# Side-chain swaps in a minibinder against a MOSC domain protein

The target is a MOSC domain-containing protein from Actinomycetes, possibly a single domain of the full protein. Its site combines exposed strand edges with hydrophobic patches and several arginines.

Target sequence: MAGRALAVGSPEGTFFDFAPVHVMTTSTLTRVAALAPSGSAQAERYRPNIVLRTPLTQGFAENDWIDRTLHVGTGLVLRVIARTPRCAIPTLAHGTLPADTAALRVLAEHNRVIPMESMGPQPCAGVYGQVLRPGRIRLGDPVHWA

Starting minibinder, 67 residues: QRRIIQENPGPDDDDFNFLAEDLDEDEEKSAEITPENGRTVIYASRSRLVGGRWVPYEQRRFVLRAQ

The binder's first strand lies against target Val51 and Arg53, while its second pairs with the target backbone from Gly135 to Leu139. All structures and outcomes here come from computation, with nothing measured by experiment. Each variant is made from the best design so far, the working design, and compared with it. Swaps always refer to the binder.

## Q6W + E7Q

In the first strand, binder Gln6 rests on target Val51, and Glu7 has no steady partner. The pair of swaps is predicted to enhance affinity. Trp6 lies against target Asn49 and Ile50, while Gln7 makes only glancing contact. The pose shifts, bringing binder Arg2 onto target Thr54, Val143 and Trp145, so the gain may come partly from reseating the strand. Both swaps are kept.

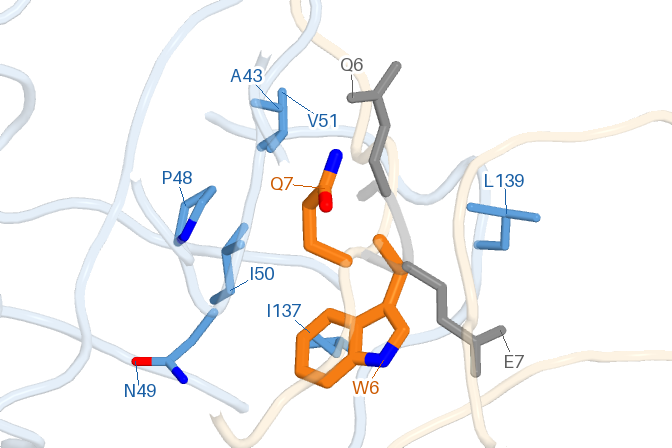
Q6W + E7Q near target Asn49, Ile50 and Val51, with old side chains gray, new ones orange and target residues blue. In every panel, a dashed line is a polar contact in that particular model; the description keeps to bonds found in a majority of the models.

## A66W

Binder Ala66, in the C-terminal tail, grazes target Phe16, Phe18 and Ala19. With A66W, predicted binding stays about level. The indole reaches target Ala7, Ala19, Pro20 and Tyr128, but binder Gln67 loses its backbone hydrogen bonds to target Phe15 and Phe16, which may cancel the benefit. Ala66 stays.

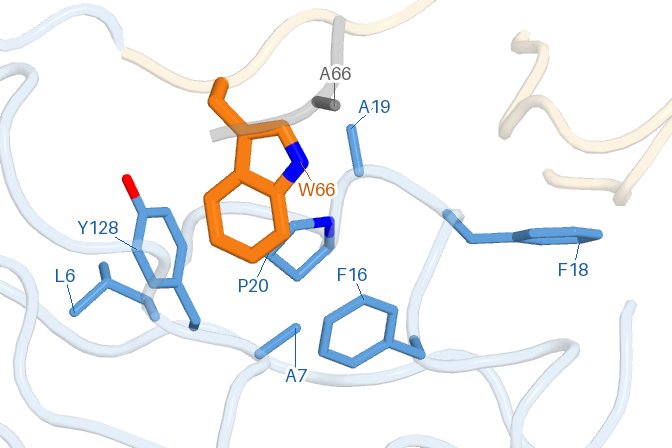
A66W beside target Ala7, Ala19, Pro20 and Tyr128.

## E21K + T34Y

Binder Glu21 sits in a loop without steady target contact, and Thr34, in the second strand, brushes target Pro134. The modelled interface becomes neither clearly stronger nor weaker. Tyr34 settles against that proline, apparently to little effect, and Lys21 finds no partner. Neither swap is kept.

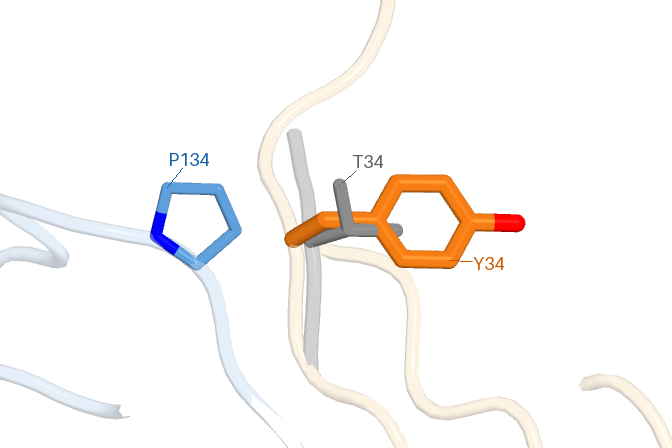
T34Y beside target Pro134.

## R2F + A31S

Near the N-terminus, binder Arg2 touches target Thr54 and Trp145 and bonds to the Val143 backbone. In the second strand, binder Ala31 pairs with target Ile137. This variant is predicted to outperform the working design, and replaces it. Phe2 keeps the old contacts and adds packing against target Thr57, Trp65 and Val143, while Ser31 preserves its backbone pairing. An aromatic ring suiting a tryptophan-lined patch is the likelier explanation, though the swaps are not separated.

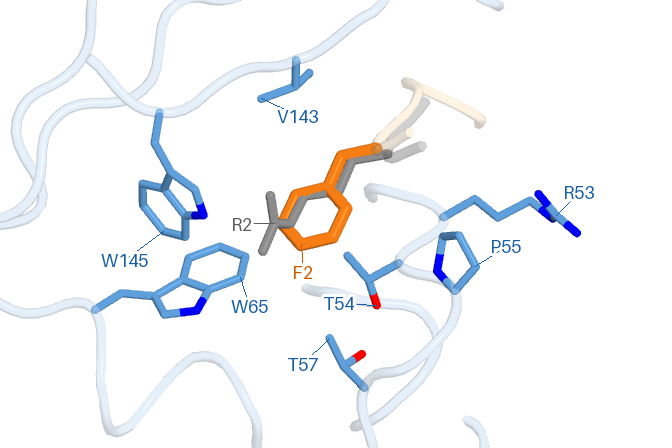
R2F among target Thr54, Thr57, Trp65, Val143 and Trp145.

## N8S + G38Y

Both are loop positions: binder Asn8 hydrogen-bonds through its backbone to target Asn49, and binder Gly38 skims target Phe18. Introducing these swaps sharply decreases predicted affinity. No reliable pose emerges, so contacts cannot explain the loss. One possibility is that the loop needs glycine's backbone freedom.

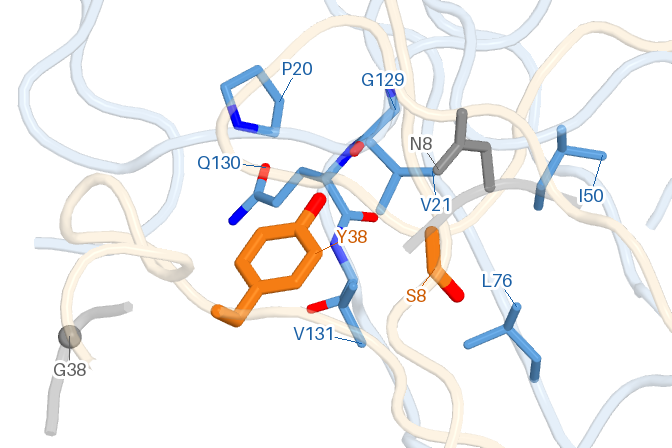
N8S + G38Y overlaid on the earlier pose, near target Pro20, Val21, Ile50 and Val131.

## R3H + Q7K

In the first strand, binder Arg3 pairs with target Arg53 and hydrogen-bonds to the target Gly140 backbone, while binder Gln7 leans on target Ile137. These swaps worsen modelled binding. His3 keeps the strand pairing but loses the Gly140 bond, and Lys7 leaves Ile137 for fleeting contacts. Either loss could loosen the strand, and the working design stands.

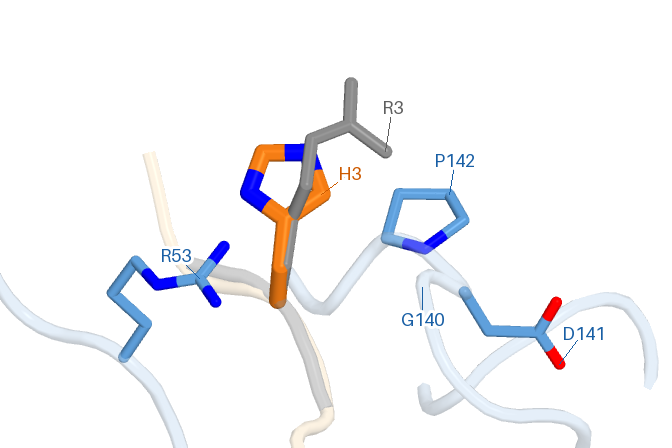
R3H near target Arg53, Gly140 and Asp141.

## L19D + T40Y

Binder Leu19 is a loop residue with no steady target contact, and Thr40, in the third strand, hydrogen-bonds to the backbone of target Ala19. Together the swaps enhance predicted affinity. Tyr40 trades that bond for packing against target Phe18, Val131 and Pro134, a nonpolar surface that plausibly suits a ring. Asp19 only grazes target Leu139, but binder Leu23 and Lys29 regain their hold there, so either swap may contribute. Both carry forward.

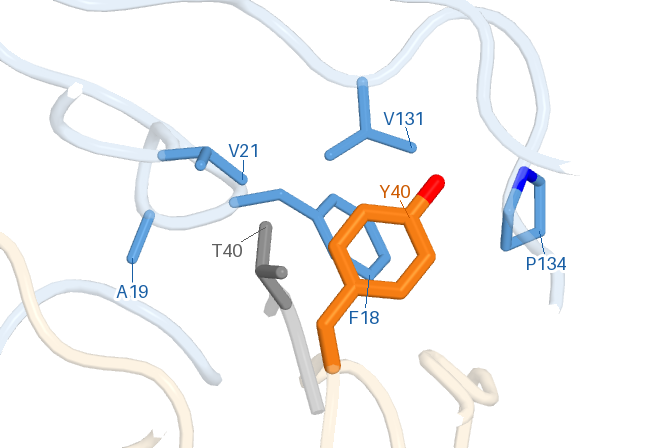
T40Y among target Phe18, Ala19, Val131 and Pro134.

## S30E + Y40T

Binder Ser30, in the second strand, lies against target Arg136 and Arg138 and hydrogen-bonds to the former. Binder Tyr40 covers the patch just described. With these swaps, predicted binding drops. Glu30 forms a salt bridge with Arg138, and Thr40 recovers its bond to target Ala19. These seem not to repay the lost aromatic packing and binder Lys29's lost grip on target Leu139.

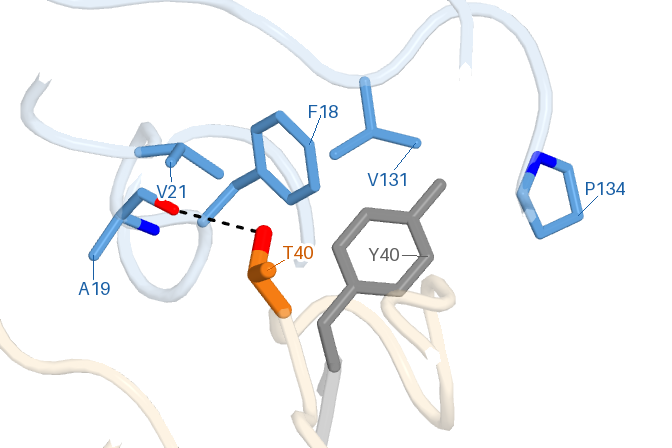
Y40T near target Phe18, Ala19, Val131 and Pro134.

## S30L + E32K

Binder Ser30 and Glu32 both engage target Arg136, by a hydrogen bond and a salt bridge respectively. The computed interface becomes far weaker, with no dependable pose. Leucine cannot make serine's side-chain bond, and lysine puts a positive charge beside the arginine, so both could hurt.

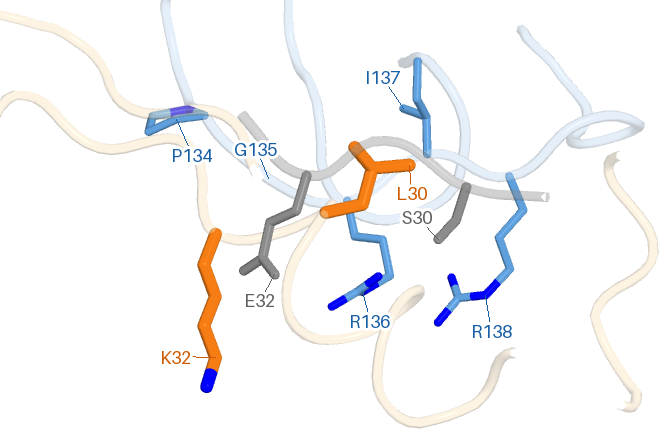
S30L + E32K overlaid on the earlier pose, beside target Arg136 and Arg138.

## L23A + S30D

Binder Leu23 reaches from a loop to target Leu139, and binder Ser30 sits against the two target arginines. The working design is predicted to remain much the better binder. The variant cannot be placed with confidence. Aspartate's charge looks suitable, but it is a poor strand former, and alanine probably gives up hydrophobic packing.

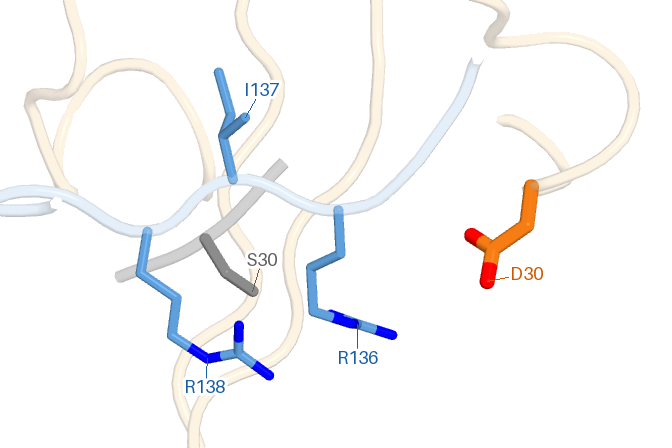
S30D overlaid on the earlier pose, near target Arg136, Ile137 and Arg138.

## L23I + E32L

Binder Leu23 contacts target Leu139, and binder Glu32 pairs its charge with target Arg136. Introducing these swaps greatly decreases expected affinity and leaves the pose uncertain. Losing the acid is a plausible cause, although isoleucine's different branching could also disturb the loop.

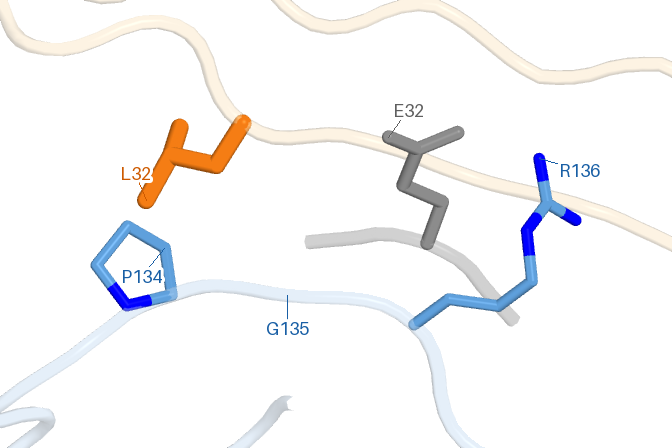
E32L overlaid on the earlier pose, beside target Pro134, Gly135 and Arg136.

## F2R + W6Q

Binder Phe2 occupies the patch around target Trp65 and Trp145, and binder Trp6 now rests on target Pro48 and Val51. Restoring both starting residues worsens predicted binding severely. Their backbone hydrogen bonds survive, but Arg2 misses target Thr57 and Trp65, and Gln6 misses Pro48. This suggests that aromatic packing at one or both positions adds much to the backbone pairing.

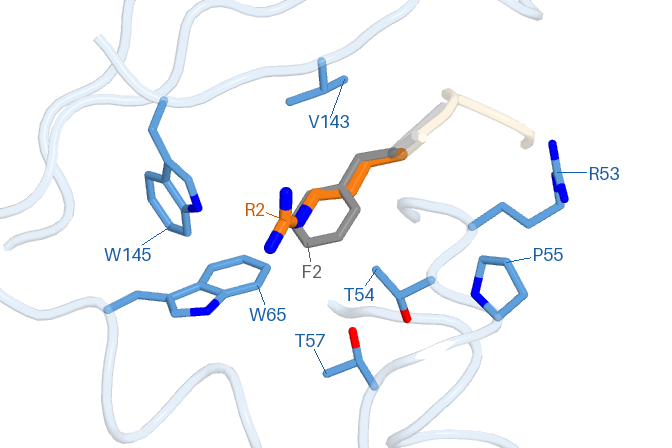
F2R among target Thr54, Thr57, Trp65 and Trp145.

## Q7E + P35Q

Binder Gln7 touches target Ile137, and binder Pro35, in the second strand, lies on target Pro134. The swaps reduce predicted affinity. Glu7 moves to target Leu139 and Gln35 to target Phe18, while binder Ala20 and Leu23 lose contact with Leu139. Exchanging nonpolar neighbors for an acid at that leucine may be part of the cost.

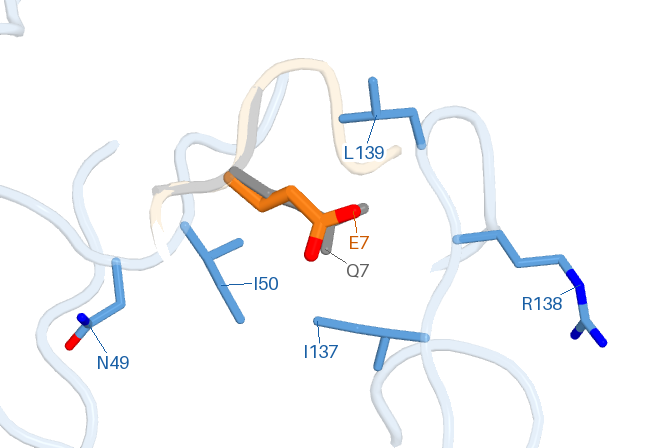
Q7E near target Ile137 and Leu139.

## D19K + I33Q

Binder Asp19 only brushes target Leu139. Binder Ile33, in the second strand, nestles against target Leu76 and Pro134 and pairs with the Gly135 backbone. Predicted binding drops steeply, and no convincing pose remains. A polar amide in that hydrophobic spot is the likelier problem, though the charge reversal may contribute.

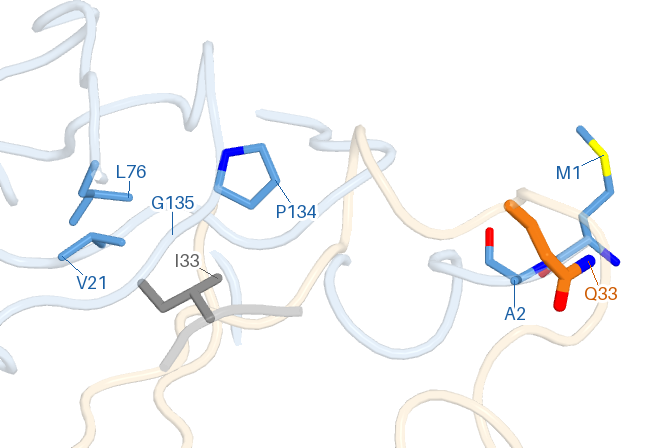
I33Q overlaid on the earlier pose, near target Leu76, Pro134 and Gly135.

## N17V

Binder Asn17, in a loop, makes marginal contact with target Glu44. Under N17V the modelled interface becomes stronger, and the swap is kept. Val17 has no steady target contact, so its own contacts do not explain the gain. The effect may be indirect, since binder Trp6 picks up target Ala43 and binder Asp12 forms a salt bridge with target Arg47.

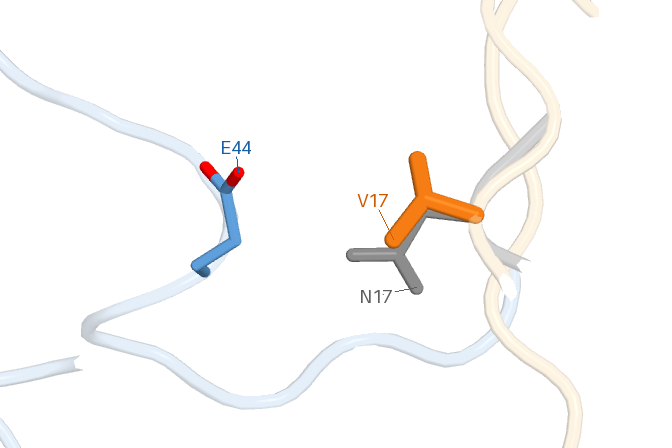
N17V near target Glu44.

## E32Q + I33E

Binder Glu32 lies along target Arg136, and binder Ile33 against target Leu76 and Pro134. The working design is expected to bind far better than this variant, which has no trustworthy pose. Placing a charge against the leucine is probably costly, and neutralizing the acid beside the arginine may add to that.

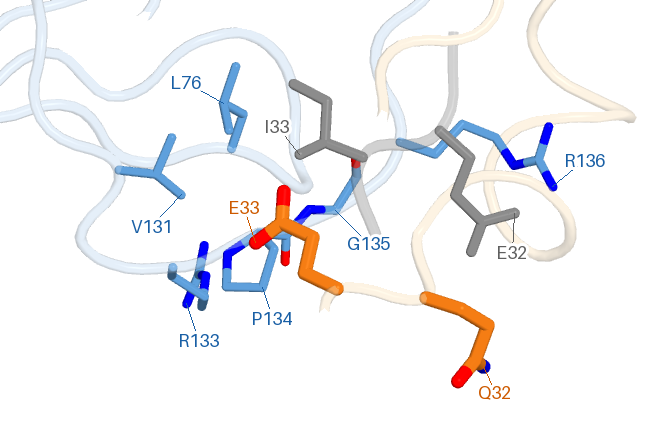
E32Q + I33E overlaid on the earlier pose, near target Leu76, Pro134 and Arg136.

## F2L + S31K

Binder Phe2 sits on the target's tryptophan patch, and binder Ser31 pairs with target Ile137. Introducing these swaps markedly decreases computed affinity, leaving no reliable pose to inspect. Leucine may cover the patch less well than a ring, or lysine may crowd the paired strands.

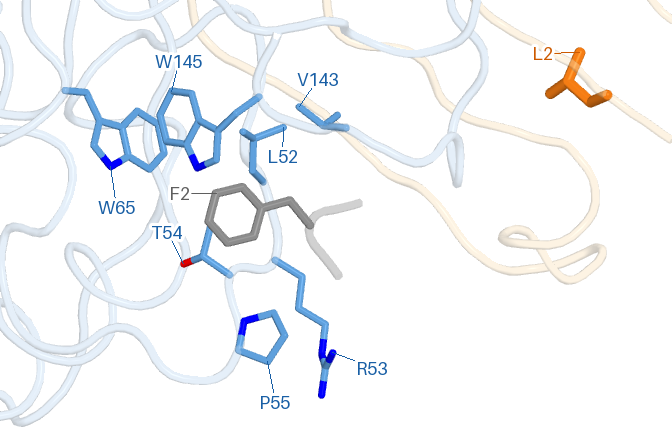
F2L overlaid on the earlier pose, among target Trp65, Val143 and Trp145.

## S30P

Binder Ser30 hydrogen-bonds to target Arg136, and both its neighbors pair with the target backbone. Proline here makes predicted binding far worse, and the pose is unresolved. It removes both the hydroxyl and the backbone amide hydrogen, and probably distorts the strand.

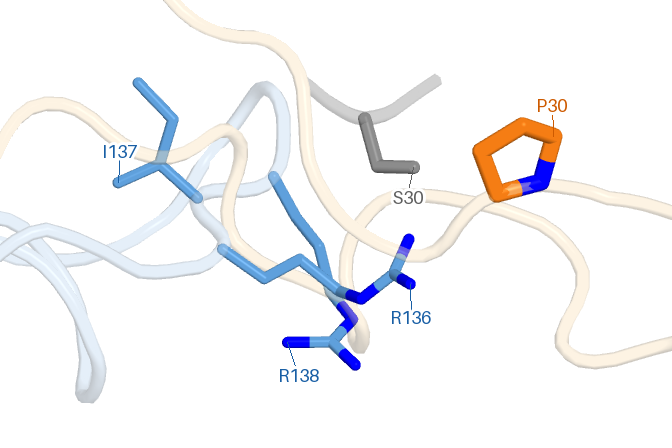
S30P overlaid on the earlier pose, beside target Arg136, Ile137 and Arg138.

## P11Y + P35W

Binder Pro11, in a loop, touches target Arg47, and binder Pro35 touches target Pro134. The swaps are roughly neutral for predicted affinity. Tyr11 adds packing against target Glu44 and Pro48 and bonds to the latter's backbone, while Trp35 moves to target Phe18. Binder Asp12 loses its salt bridge to Arg47, perhaps offsetting these gains. Neither swap is kept.

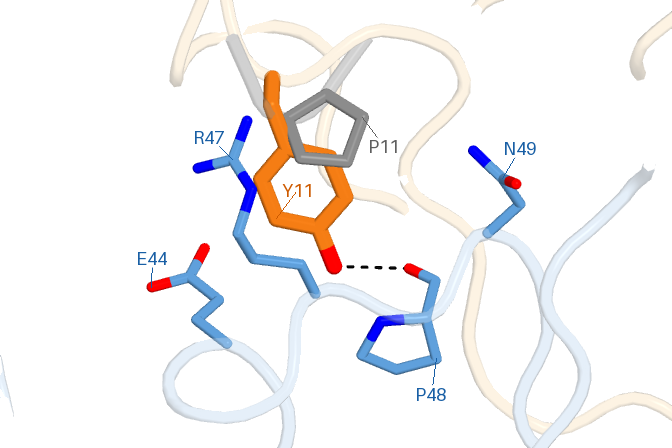
P11Y beside target Glu44, Arg47 and Pro48.

## What this target wants from a binder

The best design is the one reached with N17V. It carries R2F + Q6W + E7Q + N17V + L19D + A31S + T40Y and is predicted to bind far better than the start, with a confidently modelled interface.

Final sequence: QFRIIWQNPGPDDDDFVFDAEDLDEDEEKSSEITPENGRYVIYASRSRLVGGRWVPYEQRRFVLRAQ

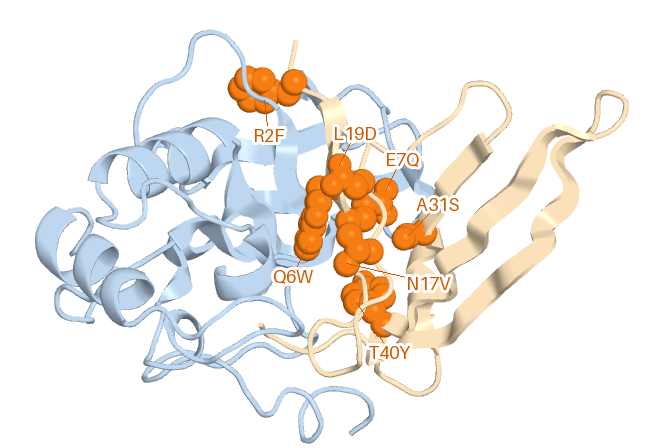
The final complex, with the target pale blue, the binder pale orange and side chains that differ from the start as orange spheres.

The predictions favor a binder that pairs backbone to backbone along two stretches: its first strand with target Val51 and Arg53, and its second with target Gly135, Ile137 and Leu139. On that framework they favor aromatic side chains, with binder Phe2 against target Trp65 and Trp145, binder Trp6 against target Pro48 and Val51, and binder Tyr40 against target Phe18, Val131 and Pro134. Each arrived with another swap, so their individual shares are inferred.

The models also prefer a small, polar Ser30 and an acidic Glu32 on the binder, facing target Arg136. Hydrophobic binder residues appear to suit target Leu76 and Leu139, which meet Ile33 and Leu23 respectively. Binder Val17 helps predicted binding without steadily touching the target.

The predictions argue against proline at binder position 30. From paired swaps, they also caution against polar residues at 33, losing the acid at 32, and removing the aromatic rings. Extra bulk at 11, 34, 35 or 66 makes new contacts but brings no clear predicted gain.